Client: An aspartate sits beside a tyrosine on a loop of my target, the DUF427 domain-containing protein from Rhodospirillales, and I have a nanobody design facing that site.

Target sequence: MAAGGVVIADFPERVRTAVCGIVIADSTNTKILREGDYPPVFYFPPEDVRLSEFLTATATRTTCPKKGEASYWTFHLGDTQETDLAWAYPDPIPACAAIKDHIAFYWGRMDVWFVGDKPVSAPPA

Starting nanobody: QLQLVESGGGLVQAGGSMRLSCAASRNVLLYVIGWHRQAPGKQRELVAKIGSSGTDYADSVKGRFTISRDNTKNTVYLQMNSLKVEDTAVYYCAASEQPRDFAYWGQGTQVTVSS

Consultant: The structures and binding effects we discuss may be plausible, but all are computed and none is measured. Numbering runs sequentially along each chain, without an antibody scheme. Every swap is in the binder, and each candidate is compared with the parent, the best design so far.

Client: Say we engineer p.Asn27His + p.Val32Asp into CDR1. Asn27 hydrogen-bonds to the backbone of target Ser121, and Val32 rests against target Asp37 and Tyr38. Gain, loss, or no real change?

Consultant: A large predicted loss, with no dependable binding pose. A carboxylate beside target Asp37 could be repelled, though either swap may be responsible.

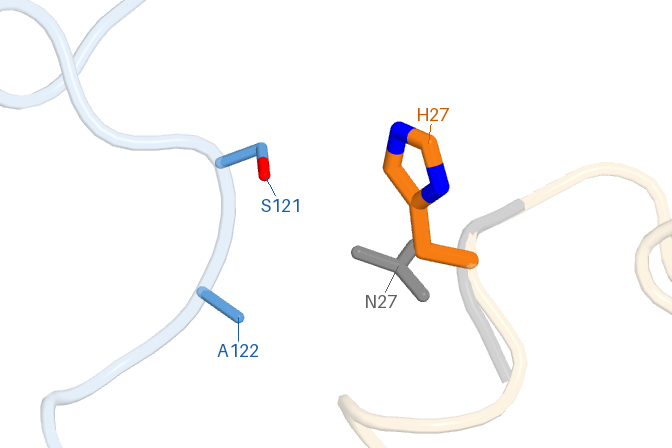
The p.Asn27His swap is overlaid on the parent's pose near target Ser121 and Ala122, with the old side chain gray, the new one orange and target residues blue. The close-ups each come from a single predicted structure, whose polar contacts are dashed; the discussion ignores those that don't recur across predictions.

Client: Is p.Gly51His an upgrade? This CDR2 glycine only grazes target Asp37.

Consultant: No, a steep predicted downgrade, and the binder cannot be placed with confidence. The loop may lack room for a ring, or need glycine's backbone freedom.

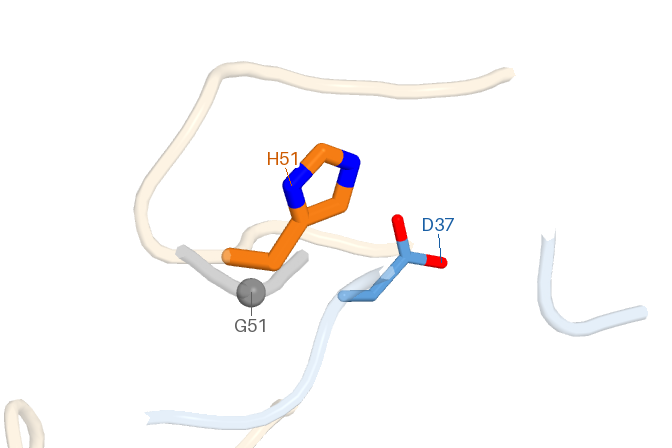
The p.Gly51His swap is shown beside target Asp37.

Client: In CDR2, Ser52 bonds backbone to backbone with target Asp37, and Ser53 also hydrogen-bonds to that aspartate. Is binding better after p.Ser52Thr + p.Ser53Arg, or not?

Consultant: It's predicted to be worse. Thr52 keeps the backbone bond and adds another, while Arg53 lies against target Gly36 and Asp37, bonding to the glycine's backbone. Its positive charge apparently fails to make up for the lost serine bond, though the swaps aren't separated.

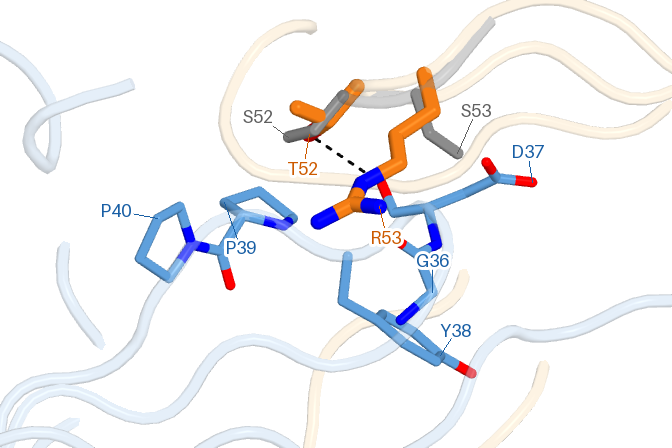
The p.Ser52Thr + p.Ser53Arg swaps are shown with the target stretch from Gly36 to Pro40.

Client: Gln98 in CDR3 hydrogen-bonds to target Glu35 and Lys67 and touches target Tyr38 and Val41. Tell me plainly whether p.Gln98Tyr helps or harms.

Consultant: It harms predicted binding badly, leaving no reliable pose. A slim amide can donate and accept hydrogen bonds between two opposite charges, and a bulky ring probably cannot match that geometry.

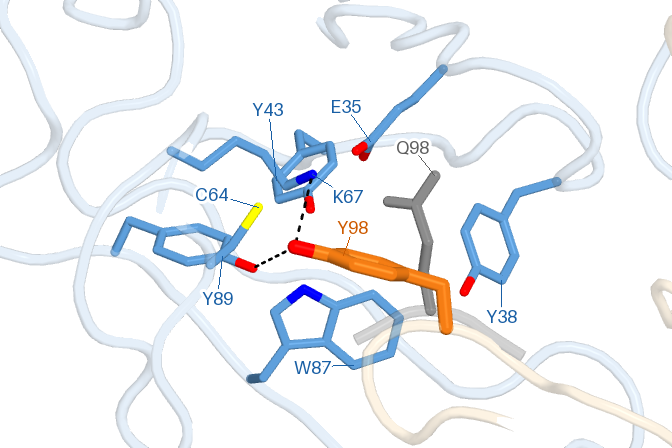
The p.Gln98Tyr swap is shown among target Glu35, Tyr38, Lys67 and Trp87.

Client: State whether p.Leu30Ile + p.Ser52Asp + p.Glu97Arg is favourable or unfavourable. Leu30 in CDR1 contacts target Trp107 and Ala122, Ser52 holds the backbone of target Asp37, and Glu97 in CDR3 leans on target Tyr106.

Consultant: Strongly unfavourable in the prediction, with no trustworthy pose. An acid near target Asp37, a charge reversal and altered branching are all suspects.

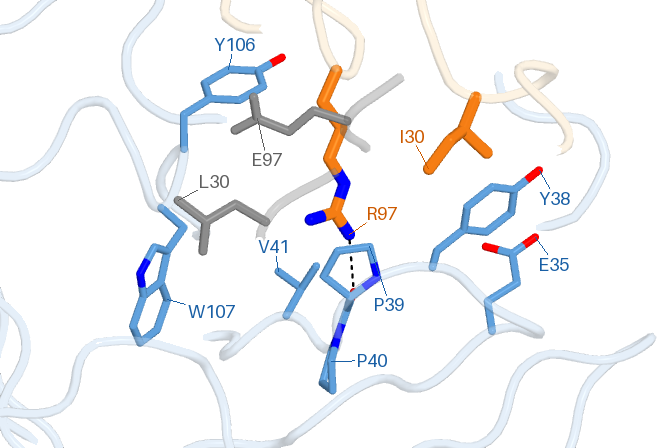
The p.Leu30Ile + p.Glu97Arg swaps are shown near target Tyr38, Pro39, Tyr106 and Trp107.

Client: Gly54 in CDR2 brushes target Asp37, and Asp101 in CDR3 hydrogen-bonds to target Tyr38. Does the p.Gly54Ser + p.Asp101Ile candidate still hold on as well as before?

Consultant: Yes, and it is predicted to hold better, so it becomes the parent. Ser54 bonds to target Asp37 through both backbone and side chain, and Ile101 meets target Thr62. Extra donors around a carboxylate plausibly help, but neither swap can claim the gain alone.

The pose also shifts. Binder Gln1 reaches target Arg109, binder Leu2 pairs backbones with target Gly108, and binder Ser52 trades its backbone pairing for another bond to target Asp37. Binder Leu30 leaves target Trp107, and binder Ser96 loses its bond to target Tyr38.

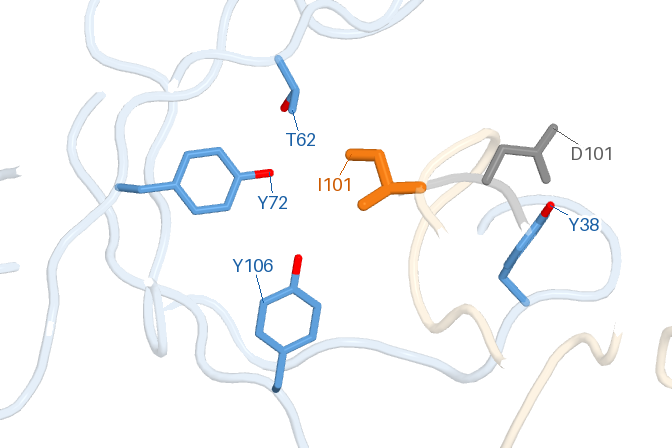
The p.Asp101Ile swap is shown with target Tyr38, Thr62, Tyr72 and Tyr106.

Client: Say we put in p.Gly51Lys + p.Ser52Thr, where the glycine skims target Asp37 and the serine bonds to it. Gain, loss, or no real change?

Consultant: A heavy predicted loss, without a credible pose. Lysine might seem to suit an aspartate, but as with histidine, its bulk may disturb the loop. Threonine could contribute too.

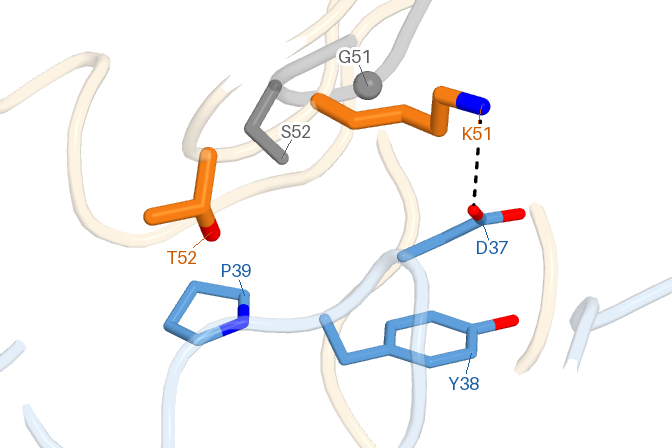
The p.Gly51Lys + p.Ser52Thr swaps are shown beside target Asp37, Tyr38 and Pro39.

Client: Is p.Gly51Lys + p.Glu97Ile + p.Ala103Phe an upgrade? Gly51 grazes target Asp37. Glu97 now lies against target Tyr106 and Trp107 and bonds to the target backbone at Trp107 and Gly108, while Ala103 in CDR3 touches target Tyr106.

Consultant: No, a severe predicted downgrade, and the placement is uncertain. Isoleucine cannot make glutamate's side-chain hydrogen bonds, and the other swaps may crowd small sites.

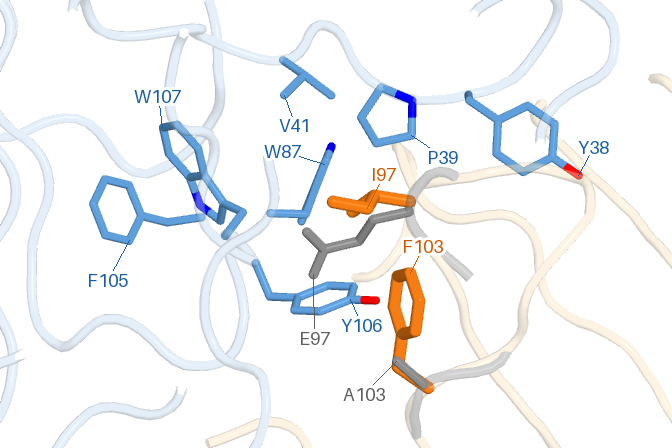
The p.Glu97Ile + p.Ala103Phe swaps are overlaid on the parent's pose near target Pro39, Tyr106 and Trp107.

Client: Binder Val32 contacts target Asp37 and Tyr38, and binder Ile101 contacts target Thr62. Is binding better after p.Val32Ile + p.Ile101Met?

Consultant: No, it's computed to be far worse, and no convincing pose emerges. Both swaps stay hydrophobic, which suggests that shape matters at one or both positions.

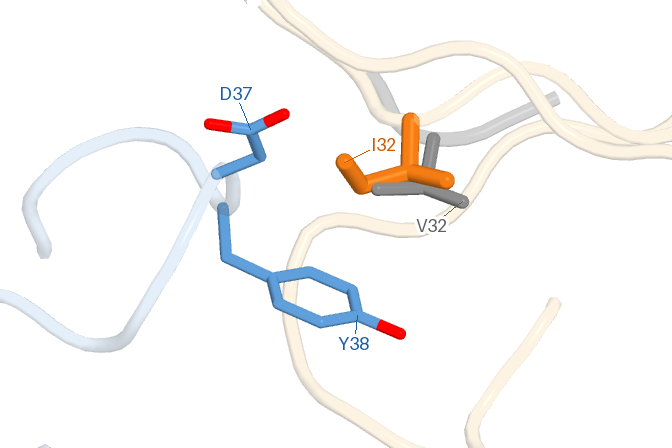
The p.Val32Ile swap is shown against target Asp37 and Tyr38.

Client: Ile33 in CDR1 has no lasting contact with the target. Tell me plainly whether p.Ile33Val helps or harms.

Consultant: It helps predicted binding and is carried forward. Val33 makes no steady contact either, but binder Arg26 gains a bond to the backbone of target Met110, and binder Leu30 exchanges target Ala122 for Pro39 and Trp107. Binder Gln98 loses a bond to target Tyr72, and binder Tyr104 leaves target Tyr106. The effect looks indirect, perhaps because a smaller side chain lets the loops settle differently.

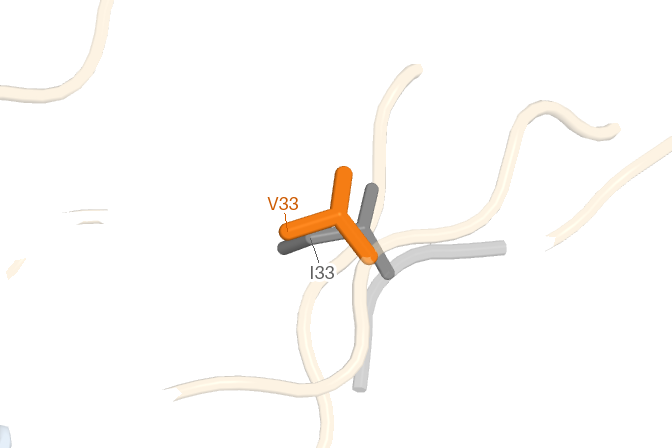
The p.Ile33Val swap is shown with no target residue close enough to draw.

Client: Is p.Gly51Lys + p.Pro99Tyr + p.Ala103Arg favourable or unfavourable? Gly51 skims target Asp37, Pro99 in CDR3 sits on target Glu35 and Tyr38, and Ala103 meets target Tyr106.

Consultant: Very unfavourable as modelled, with no pose to rely on. Three compact residues become large ones, so crowding is a reasonable guess.

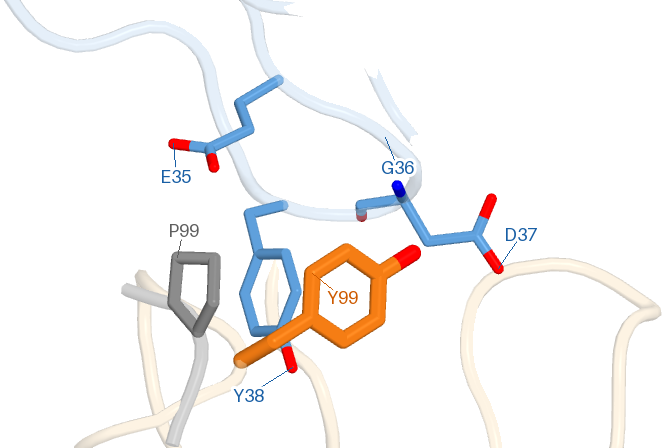
The p.Pro99Tyr swap is overlaid on the parent's pose beside target Glu35 through Tyr38.

Client: Does p.Ser52Arg + p.Ser96Ala + p.Ile101Glu hold on as well as the parent? Ser52 bonds to target Asp37, Ser96 in CDR3 lightly touches target Tyr38 and Pro39, and Ile101 rests on target Thr62.

Consultant: No, it is predicted to hold far less well. Arg52 bonds to the target backbone at Asp37 and Pro123, Ala96 grazes target Tyr38, and Glu101 finds no stable partner. The pose shifts, gaining some CDR3 contacts but losing bonds to target Gly108 and Met110. Giving up those anchors and the isoleucine contact probably outweighs the gains.

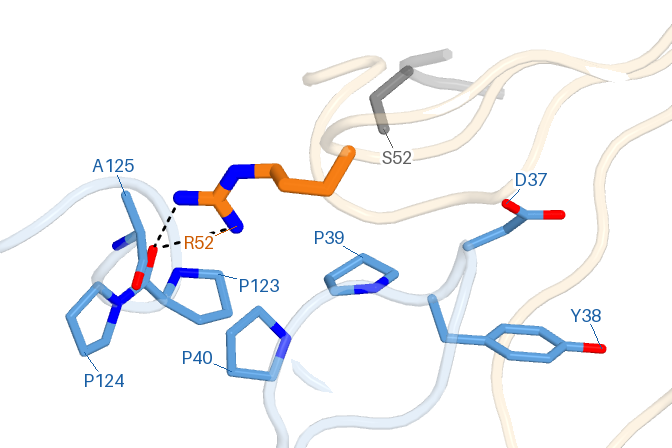
The p.Ser52Arg swap is shown with target Asp37, Tyr38, Pro39 and Pro123.

Client: Say we make p.Tyr31Ile + p.Pro99Thr. Tyr31 in CDR1 just reaches target Trp107 and Gly108, and Pro99 contacts target Glu35 and Tyr38. Gain, loss, or no real change?

Consultant: A large computed loss, with the pose unresolved. Proline's rigidity may shape CDR3, though the tyrosine could matter more than its faint contacts suggest.

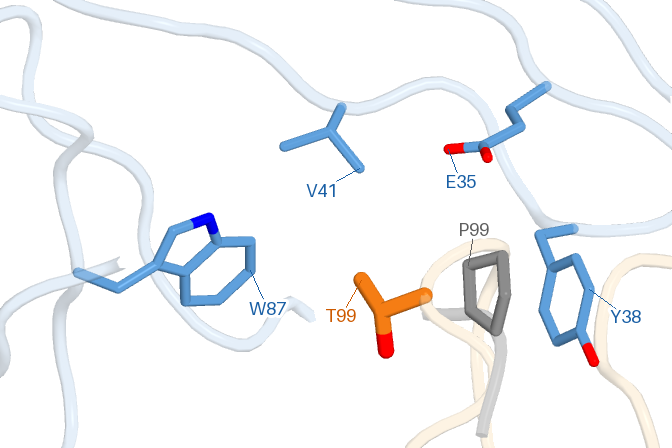
The p.Pro99Thr swap is overlaid on the parent's pose near target Glu35, Tyr38, Val41 and Trp87.

Client: Is p.Ser53His + p.Gln98Ile an upgrade? Ser53 bonds to target Asp37 through backbone and side chain. Gln98 now lies on target Trp87 and bonds to target Tyr106.

Consultant: No, a major predicted downgrade. His53 keeps only the backbone bond, and Ile98 touches both aromatic residues without hydrogen bonding. Losing polar contacts in both loops is the likely cost.

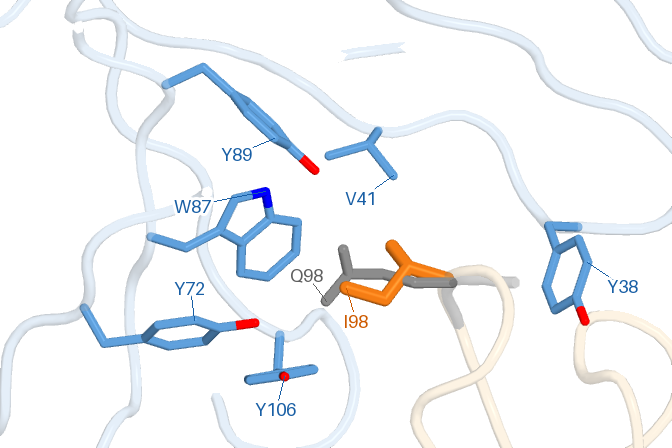
The p.Gln98Ile swap is shown among target Tyr38, Tyr72, Trp87 and Tyr106.

Client: Is binding better after p.Gly51Leu + p.Pro99Leu, or not? The glycine brushes target Asp37, and the proline rests against target Glu35 and Tyr38.

Consultant: It's expected to be much worse, and no clear pose appears. Glycine and proline both have unusual backbone preferences, which leucine probably cannot mimic.

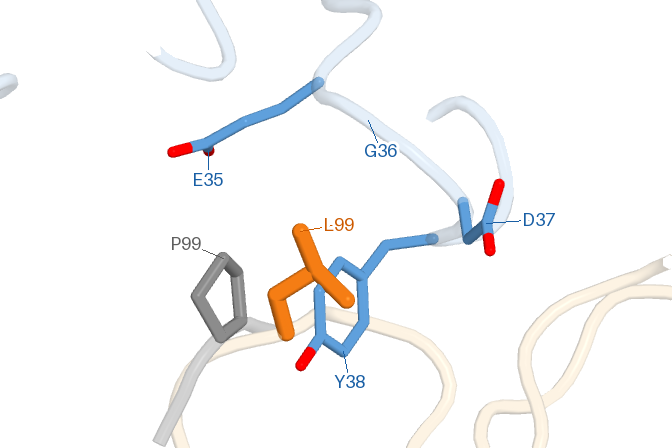
The p.Pro99Leu swap is overlaid on the parent's pose alongside target Glu35 through Tyr38.

Client: Tell me plainly whether p.Gln98Ile alone helps or harms, given the glutamine's contact with target Trp87 and bond to target Tyr106.

Consultant: It harms predicted binding. Ile98 still touches target Trp87, but the hydrogen bond is gone, so this aromatic patch seems to reward a polar partner. The loss is milder than with p.Ser53His included, suggesting that binder Ser53 matters too.

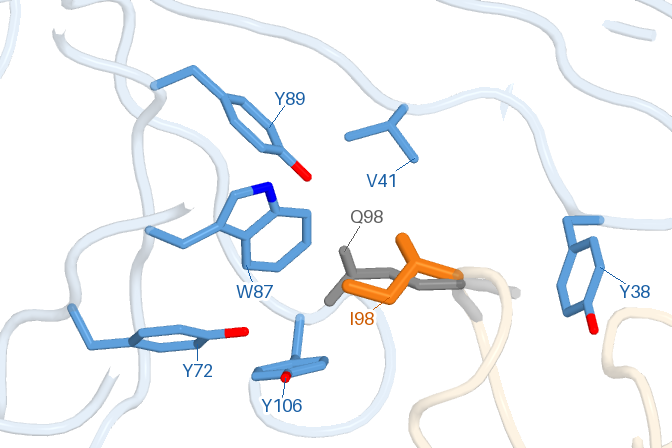
The p.Gln98Ile swap is shown near target Val41, Trp87, Tyr89 and Tyr106.

Client: State whether p.Ser54Gly + p.Ser96Ala + p.Glu97Asp is favourable or unfavourable. Ser54 bonds to target Asp37, and Ser96 skims target Tyr38 and Pro39. Glu97 lies along target Pro39, Tyr106 and Trp107, bonding to the target backbone at Trp107 and Gly108.

Consultant: Highly unfavourable by prediction, with no secure placement. Glycine removes a hydroxyl, and aspartate may be too short to reach the target backbone, but the blame cannot be divided.

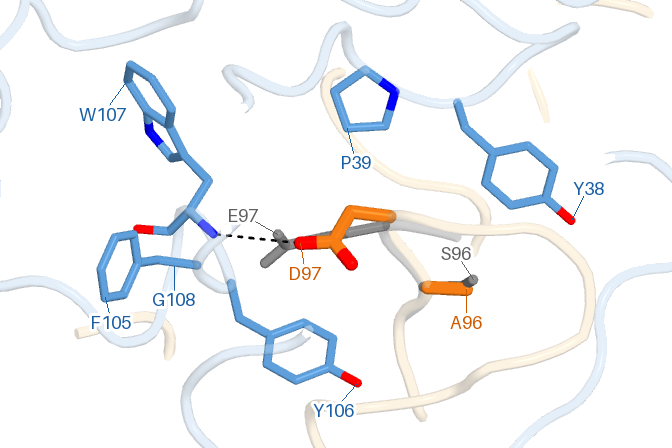
The p.Ser96Ala + p.Glu97Asp swaps are shown with target Tyr38, Pro39, Tyr106, Trp107 and Gly108.

Client: Binder Ala103 sits against target Tyr106. Does the p.Ala103Gly candidate still hold on as well?

Consultant: No, its predicted hold is far weaker. Gly103 has no steady target contact. Removing one methyl group probably costs both packing against the tyrosine and some loop stiffness.

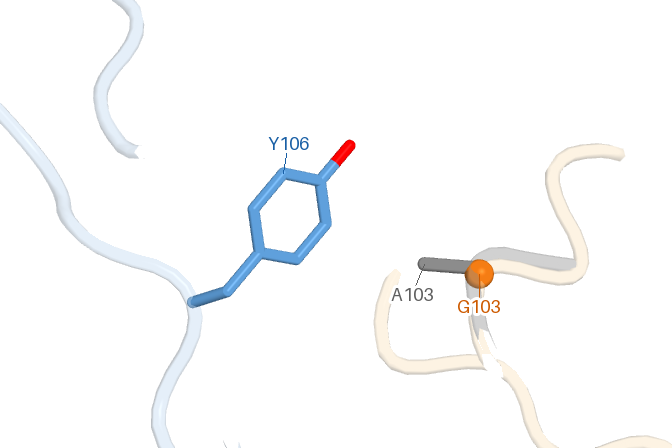
The p.Ala103Gly swap is shown beside target Tyr106.

Client: Say we engineer p.Arg26Pro + p.Leu29Arg + p.Ser96Ala. In CDR1, Arg26 bonds to the backbone of target Met110 and Leu29 has no regular target partner. Ser96 grazes target Tyr38 and Pro39. Gain, loss, or no real change?

Consultant: A predicted gain, making this the parent. Neither Pro26 nor Arg29 keeps a steady target contact, but Ala96 settles against target Tyr38, and the backbone of binder Ala103 gains a bond to target Arg109. Alanine may suit the ring, and proline may stiffen CDR1. However, p.Ser96Ala also appears in two losing candidates and never alone, so the credit stays with the combination.

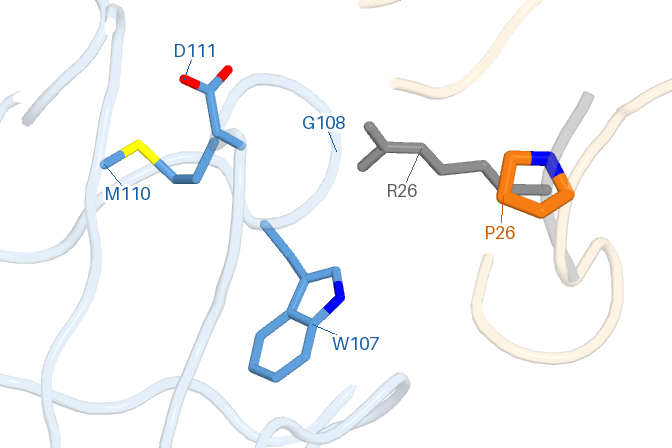
The p.Arg26Pro swap is shown near target Trp107, Gly108, Met110 and Asp111.

Client: Which design is best overall?

Consultant: That one, carrying p.Arg26Pro + p.Leu29Arg + p.Ile33Val + p.Gly54Ser + p.Ser96Ala + p.Asp101Ile. It is predicted to bind far better than the start, with a confidently modelled interface.

Its sequence: QLQLVESGGGLVQAGGSMRLSCAASPNVRLYVVGWHRQAPGKQRELVAKIGSSSTDYADSVKGRFTISRDNTKNTVYLQMNSLKVEDTAVYYCAAAEQPRIFAYWGQGTQVTVSS

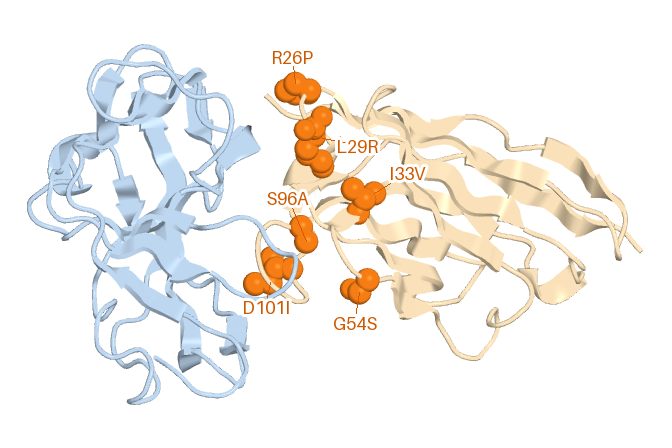
The whole final complex is shown with the target pale blue, the binder pale orange and side chains that differ from the start as orange spheres.

Client: What does this target want from a binder?

Consultant: The predictions favour small hydrogen-bond donors around target Asp37, supplied by binder Ser52, Ser53 and Ser54, with Gly51 beside them. They favour compact nonpolar side chains against target Tyr38, namely binder Val32, Ala96 and Pro99.

Along target Tyr106 to Arg109, they favour binder Glu97 reaching the backbone, Gln98 offering an amide and Ala103 a methyl group. The binder's framework Gln1, Leu2 and Tyr104 add hydrogen bonds to that stretch's backbone. Hydrophobic binder Leu30 covers target Pro39 and Trp107, while binder Ile101 meets target Thr62. Positions away from the target count too, as binder Val33 suggests.

The clearest things to avoid, from single swaps, are histidine at binder position 51, tyrosine or isoleucine at 98, and glycine at 103. The combined swaps also argue, less directly, against bulk in the CDR2 serine loop and against replacing binder Glu97 or Pro99. Even beside target Asp37, no candidate adding lysine or arginine to CDR2 improves predicted binding, so close fit and well-placed hydrogen bonds look more useful here than opposite charge.